# Reading an antibody Fv interface with BIRC5, one substitution at a time

The target is baculoviral IAP repeat containing 5 (BIRC5) from Archosauria, and the sequence used here may cover only one domain of it. The site is mostly helical, with an intervening loop that offers both side chains and exposed backbone to the binder, an antibody Fv of 225 residues.

Target sequence: MLLKELGSASKLLSDFKDMYEYENRLKTFTNWPFRENCKCTPENMAKAGFVHCPDENEPDVVKCFFCLIELEGWEPNDDPWNEHIKRYNCGFLALTKPFDDLTMEEYYMLEMTRLRTFLVSVNQIILI

Starting Fv: VH: QITLKESGPTLVKPTQTLTLTCTFSGFSLSTELVIVSWIRQPPGKALEWLASIFWNDLKFYNPSLKSRLTVTKDTSKNQVVLTMTNMDPVDTATYYCARTEWLNLAYWGQGTLVTVSS VL: DIQMTQSPSSLSTSVGDRVTITCRASQDIIFNVAWYQQKPGKAPKLLIYDAAILQSGVASRFSGSGSGTDFTFTISSLQPEDVATYFCQQNFRFEGTFGQGTKLEIK

The predicted pose of the binder on its target:
Amino acid sequence: MLLKELGSASKLLSDFKDMYEYENRLKTFTNWPFRENCKCTPENMAKAGFVHCPDENEPDVVKCFFCLIELEGWEPNDDPWNEHIKRYNCGFLALTKPFDDLTMEEYYMLEMTRLRTFLVSVNQIILI
Amino acid sequence: QITLKESGPTLVKPTQTLTLTCTFSGFSLSTELVIVSWIRQPPGKALEWLASIFWNDLKFYNPSLKSRLTVTKDTSKNQVVLTMTNMDPVDTATYYCARTEWLNLAYWGQGTLVTVSS
Amino acid sequence: DIQMTQSPSSLSTSVGDRVTITCRASQDIIFNVAWYQQKPGKAPKLLIYDAAILQSGVASRFSGSGSGTDFTFTISSLQPEDVATYFCQQNFRFEGTFGQGTKLEIK
């Protein structure tokens, strides 16, 4: 893996720490194309752990701040929660209580899992 | 203390429908965001996941058994119910309900052996 | 469908010995593996989750390691109460596939 790519991945890990806050995820959907008469609204995307990560050719790319799954090709009737959990058993979606009600121990378990997911992704890049 | 208990028939004839109930103690399905799963184990064989139900009523089924399975919950009774149609002797197994903590099945019922024979 | 291939299918060894059980996933599942102990007539008991993290209340002689497709479960010094069947499970996908199990016995 190139130093530039490792530096970019480290920044993503740091920037996504703020994305535990629903409002911070919601803010990323300012230019999201589906707002009305759909299930994949910005609100439902943010509830499902997604942040909007558009690029030049793909305006509907989203990524989960926690598990890093990346999805695109959204249709109005897609339910973001269902689309997320059916693809990967994401620990953020498996929470048994609101994030604000977590104990410090539960929070550290979340952060450790998020960091391990990041490290496995970096290690795969390095080994290739 | 969280406990789960399976209840239902222990003997079922071929073609009949099996209905199993999982009853929870130590927490409430109406106030907790939980995921409940049904798993079976034929005697001497591997565990097989059957179905799961989320707190938001999202349901998942084992694809090979999907047409035969229904999972529902009754939060007022603190119960989850599994129904499996058209039972066959190969379905003889111990049936477990389990609850997820984090991403893993941390709480299991004692299991109930269901025998399918004429 | 994610297949979990567990080996060996059975193992007989002595008290105090080191025990190693492996699981291989049919695809990359990152670290999404759990290990369970099941004694005869009992429900499975969770020992290890996320490949390497010990469940609360589980003895420290149990450990796990691995990532990607190859995972290892270890008992550092076998005790008489460890006689059981051990299973791995992938929880990368919600349908959670189990390994075939390893029956552990004492000589």

All structures and changes in binding described here are computational predictions, and none is an experimental observation. Binder residues carry H: for the heavy chain or L: for the light chain, while target residues have no prefix. Numbering is sequential along each chain and follows no antibody scheme. Each variant is made from, and compared with, the current lead, meaning the best design up to that point.

## L:p.Phe94Val

In the starting Fv, L:Phe94 of CDR-L3 only grazes target Asn89, despite its large ring. This variant puts a compact, branched valine there. The predicted effect is strongly positive, and the substitution is carried forward in the current lead.

L:Val94 makes light contact with Ile85 and Asn89, which hardly explains so large a gain. One plausible reading is that the ring is awkward to accommodate, and that removing it lets the loop sit more comfortably against the target.

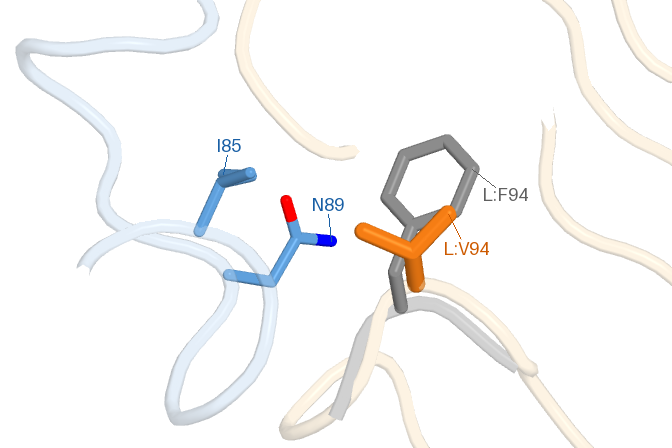
L:p.Phe94Val beside target Ile85 and Asn89, with the old side chain in gray, the new one in orange and target residues in blue. Each close-up shows one of several predicted models, with close polar atoms joined by dashes; only those that persist from model to model count as bonds in the text.

## L:p.Arg93Ser

Next door in CDR-L3, L:Arg93 donates a hydrogen bond to the backbone of target Arg87. With serine in its place, predicted binding is greatly reduced, so the current lead keeps arginine.

L:Ser93 merely brushes Asn89, and the bond to Arg87 is gone. Serine can also donate a hydrogen bond, but it is probably too short to reach the same partner.

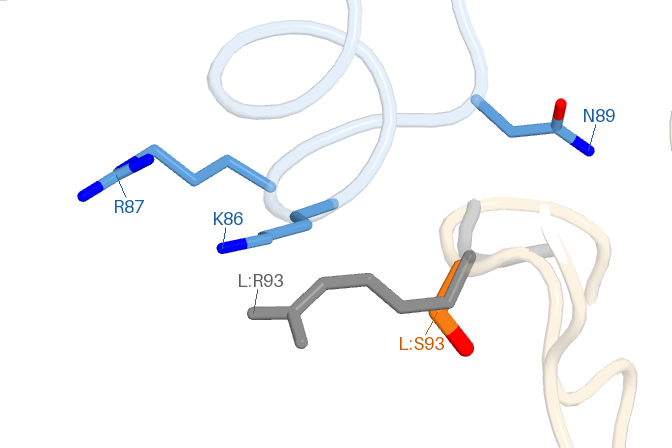
L:p.Arg93Ser with target Lys86, Arg87 and Asn89.

## H:p.Asn56Trp

H:Asn56 of CDR-H2 rests against target Trp81 in the current lead, and here it becomes a much larger tryptophan. The predicted effect is strongly negative, and the variant is set aside.

The new indole still lies against Trp81, but neighbouring H:Trp55 loses its own contact with that residue. The adjacent binder tryptophans may compete for one surface, so the added bulk disrupts existing packing.

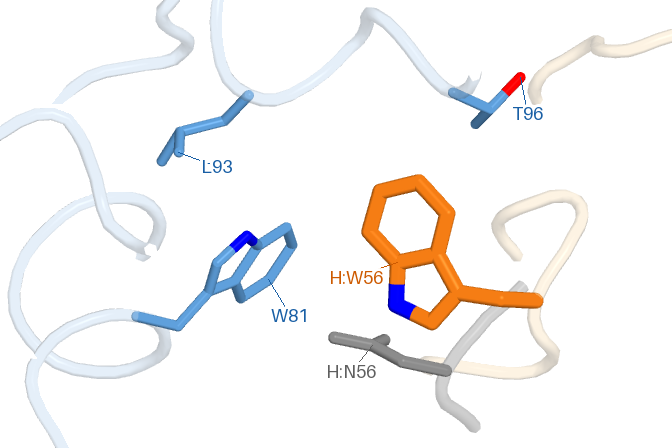
H:p.Asn56Trp with target Trp81, Leu93 and Thr96.

## L:p.Arg93Asn

This variant replaces L:Arg93, the hydrogen-bond donor to the Arg87 backbone, with a neutral amide. Predicted binding is sharply reduced, and the current lead stands.

The variant cannot be placed reliably on the target, so its contacts are unknown. Like serine, asparagine lacks both the length and the charge of arginine, and either loss could matter.

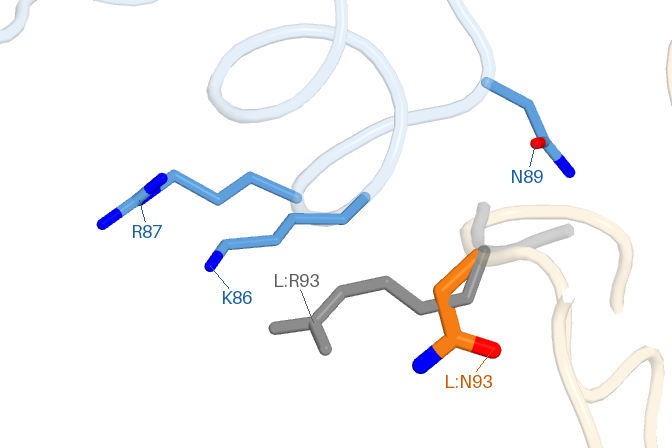
L:p.Arg93Asn with target Lys86, Arg87 and Asn89.

## L:p.Arg93Tyr

Tyrosine, a large aromatic residue with a hydroxyl tip, now takes the position from which L:Arg93 bonds to the Arg87 backbone. The predicted effect is negative by a wide margin, and arginine stays.

No dependable pose emerges here either. Taken together, the serine, asparagine and tyrosine results suggest that neither polarity nor size alone is enough, and that the position suits a long, flexible, positively charged donor.

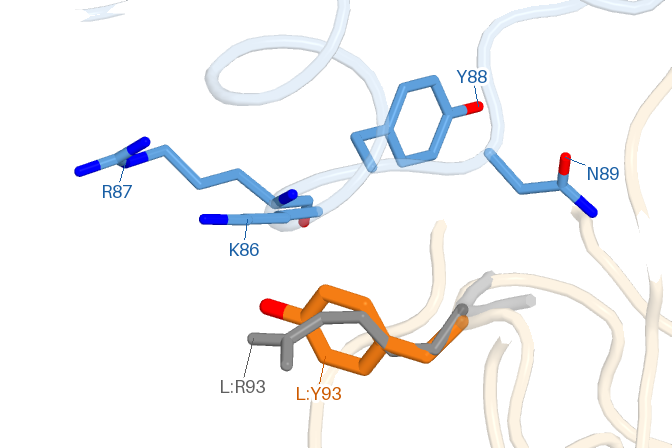
L:p.Arg93Tyr laid onto the earlier design's pose, with target Lys86, Arg87, Tyr88 and Asn89.

## H:p.Asn56Glu

At H:Asn56, which contacts target Trp81, glutamate adds length and a negative charge. Predicted binding is much reduced, so the substitution is dropped.

The modelled complex is too uncertain to show why. A carboxylate may be costly to desolvate beside an indole, although the tryptophan result also fits a simpler explanation: there may be little room for anything larger than asparagine.

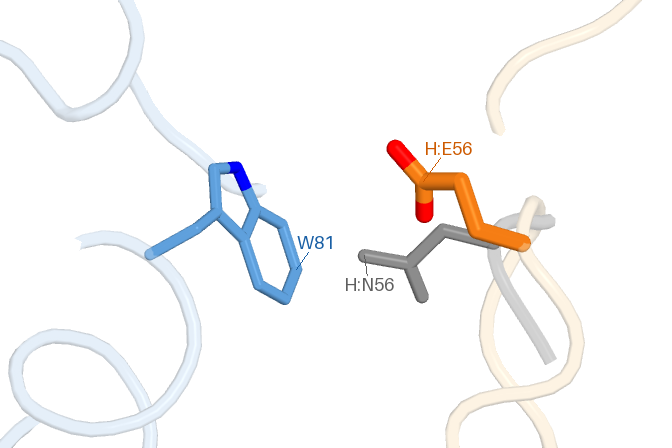
H:p.Asn56Glu superimposed on the earlier design's pose, beside target Trp81.

## L:p.Ile30Phe

L:Ile30 in CDR-L1 makes a hydrophobic contact with Val120 on a target helix. Phenylalanine keeps the nonpolar character while exchanging a branched chain for a flat ring. This has a large negative predicted effect, and the current lead retains isoleucine.

Without a trustworthy pose, the cause remains a guess. The ring may be too large or rigid for a spot where aliphatic side chains meet closely.

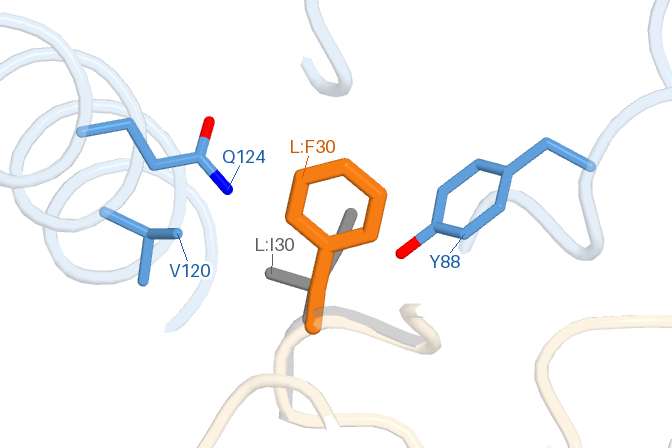
L:p.Ile30Phe laid onto the earlier design's pose, with target Tyr88, Val120 and Gln124.

## L:p.Tyr49His

The framework residue L:Tyr49 leans on target Met109, and histidine offers a smaller, more polar ring. Predicted binding is essentially unchanged, and the current lead stays as it is.

L:His49 has no persistent contact with the target. Since the packing against Met109 disappears at little apparent cost, it probably contributes little.

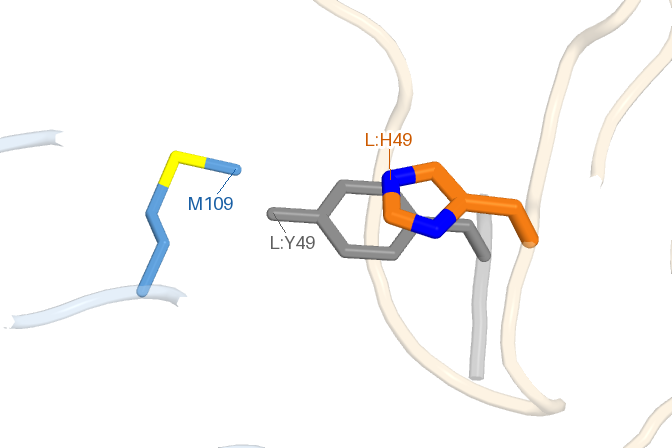
L:p.Tyr49His near target Met109.

## L:p.Ala52Asp

L:Ala52 in CDR-L2 makes no consistent contact with the target. When it becomes aspartate, predicted binding is improved, and the substitution joins L:p.Phe94Val in the current lead.

L:Asp52 forms a salt bridge with Arg116, a helical target residue that CDR-L2 already contacts in the starting Fv. The likely benefit is that a previously idle position now supplies a complementary charge.

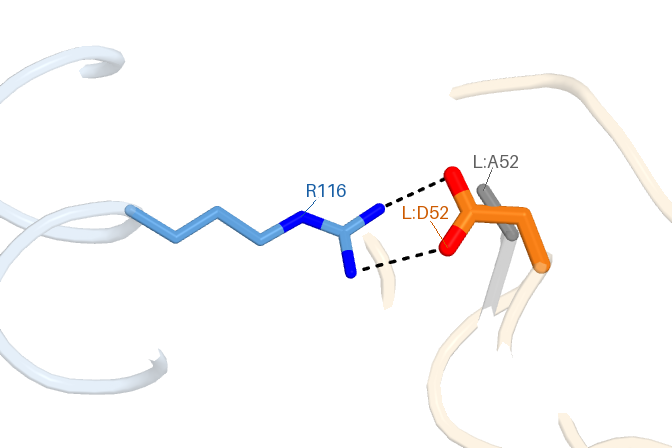
L:p.Ala52Asp with target Arg116.

## H:p.Ile35Arg

H:Ile35 in CDR-H1 sits against target Ala94. Arginine replaces this hydrophobic side chain with a longer, charged one. The predicted effect is positive, making this variant the current lead.

H:Arg35 keeps the Ala94 contact and adds hydrogen bonds to Asn89 and the backbone of Leu93. Elsewhere, packing is lost between H:Asn56 and Trp81, H:Leu103 and Gly91, and L:Tyr49 and Met109. The new bonds apparently outweigh those losses, perhaps because arginine combines a nonpolar stem with a tip that reaches polar partners.

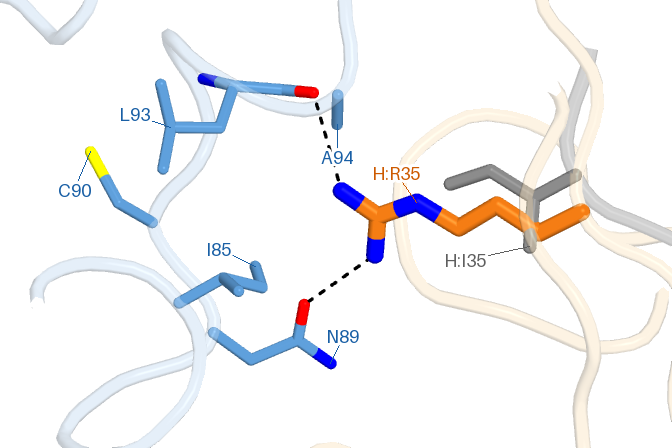
H:p.Ile35Arg with target Ile85, Asn89, Cys90, Leu93 and Ala94.

## H:p.Leu33Glu

Also in CDR-H1, H:Leu33 packs against Thr96 in a target loop. Exchanging it for glutamate leaves predicted binding about the same, and the substitution is not taken up.

H:Glu33 only skims Leu95 and Thr96, while H:Trp102 of CDR-H3 gains contact with Ala94. That gain may offset the looser local packing, or the leucine contact may simply be minor.

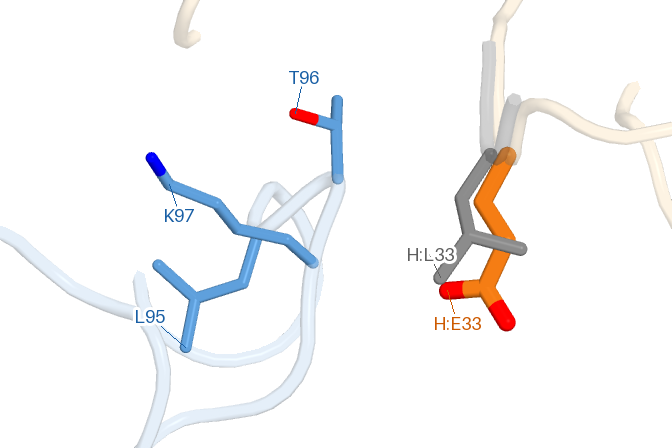
H:p.Leu33Glu with target Leu95, Thr96 and Lys97.

## L:p.Phe92Tyr

L:Phe92 in CDR-L3 lies against target Tyr88, and its backbone forms a hydrogen bond with the backbone of Asn89. Tyrosine adds a hydroxyl to the ring. The predicted effect is neutral, so phenylalanine remains.

L:Tyr92 preserves both interactions. This makes chemical sense, since the ring and main chain are retained and the hydroxyl appears to find no target partner.

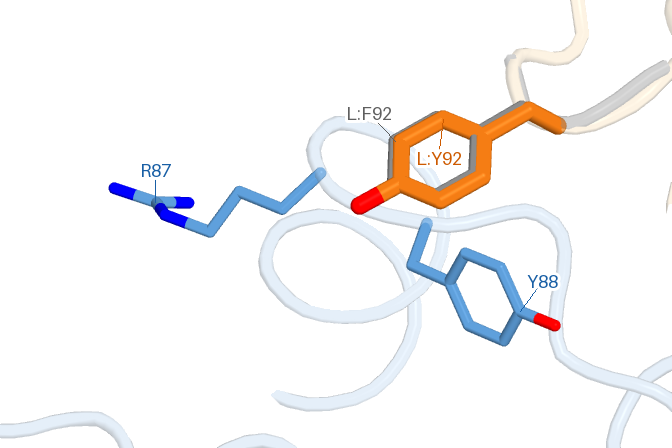
L:p.Phe92Tyr with target Arg87 and Tyr88.

## H:p.Phe54Glu

H:Phe54 in CDR-H2 covers the hydrophobic target residues Trp81 and Ile85. Here its ring gives way to a carboxylate. Predicted binding is roughly unchanged, and the current lead keeps phenylalanine.

H:Glu54 makes no lasting target contact, and H:Arg35 loses its bond to the Leu93 backbone and its packing with Ala94. CDR-H3 seems to compensate: H:Trp102 gains a hydrogen bond to the Gly91 backbone and contact with Ala94, while H:Leu103 again meets Gly91. A neutral result can therefore conceal a rearranged interface.

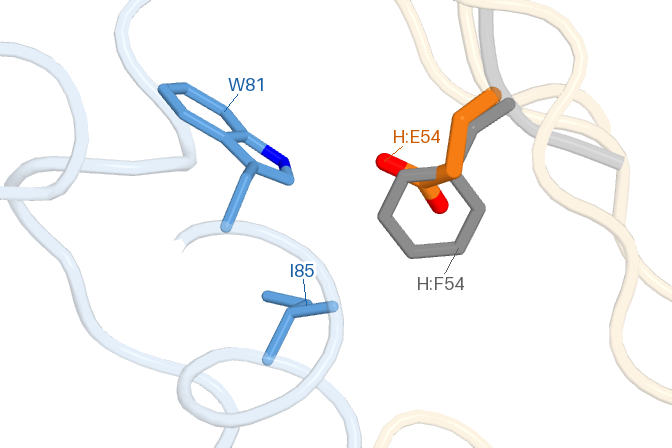
H:p.Phe54Glu with target Trp81 and Ile85.

## L:p.Val94Tyr

In the current lead, L:Val94 of CDR-L3 packs against target Ile85. This variant substitutes tyrosine, an aromatic residue able to form hydrogen bonds. Predicted binding is reduced, and valine is retained.

L:Tyr94 contacts Lys86 in place of Ile85, and new packing of H:Asn56 with Trp81 and H:Leu103 with Ala94 does not make up the difference. Both phenylalanine and tyrosine trail valine here, which suggests that a compact side chain fits better beside Ile85.

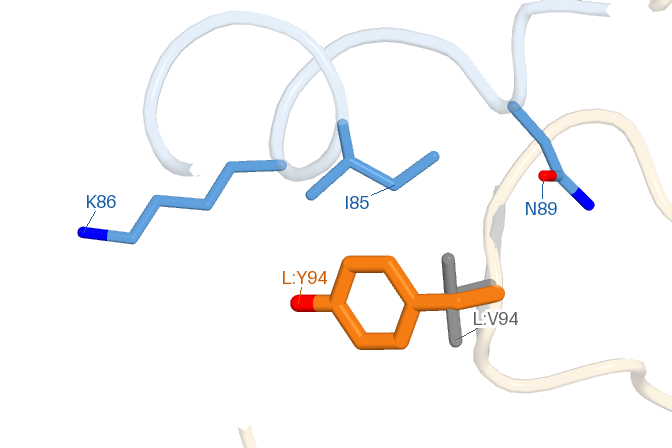
L:p.Val94Tyr with target Ile85, Lys86 and Asn89.

## L:p.Phe94Val + L:p.Ala52Asp + H:p.Ile35Arg

The best design of the series combines these three substitutions. Its predicted binding is greatly improved over the starting Fv, and its interface is modelled with confidence.

Final Fv: VH: QITLKESGPTLVKPTQTLTLTCTFSGFSLSTELVRVSWIRQPPGKALEWLASIFWNDLKFYNPSLKSRLTVTKDTSKNQVVLTMTNMDPVDTATYYCARTEWLNLAYWGQGTLVTVSS VL: DIQMTQSPSSLSTSVGDRVTITCRASQDIIFNVAWYQQKPGKAPKLLIYDADILQSGVASRFSGSGSGTDFTFTISSLQPEDVATYFCQQNFRVEGTFGQGTKLEIK

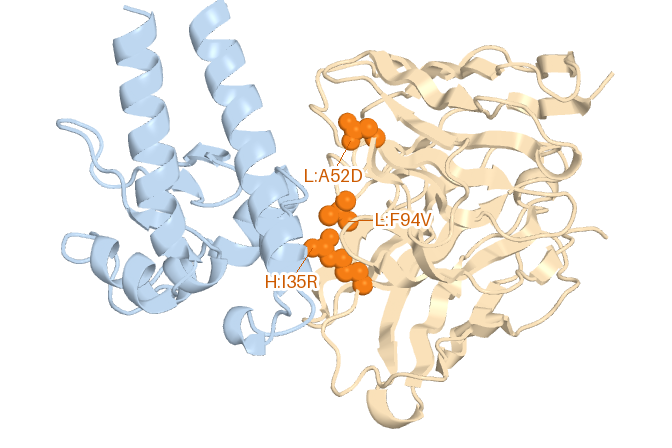
The whole final complex, with the target in pale blue, the binder in pale orange and side chains that differ from the start as orange spheres.

## What this target wants from a binder

The predictions favor a binder that engages the target from Ile85 to Ala94 with close packing and hydrogen bonds, often to backbone. That means long, positively charged donors at L:Arg93 and H:Arg35, a compact hydrophobe at L:Val94, and phenylalanine or tyrosine at L:92 against Tyr88. L:Asn32 also bonds to Tyr88, while the CDR-L3 backbone holds Asn89.

Along the helix bearing Arg116, the predictions favor an acidic partner at L:Asp52 and a branched aliphatic residue at L:Ile30 against Val120. L:Phe31 and H:Trp102 supply aromatic packing there, though no variant tests them directly.

The changes to avoid are aromatic rings at L:94, phenylalanine at L:30, tryptophan or glutamate at H:56, and serine, asparagine or tyrosine at L:93. L:Tyr49, H:Leu33 and H:Phe54 each tolerate the replacement tried, with no predicted gain in binding.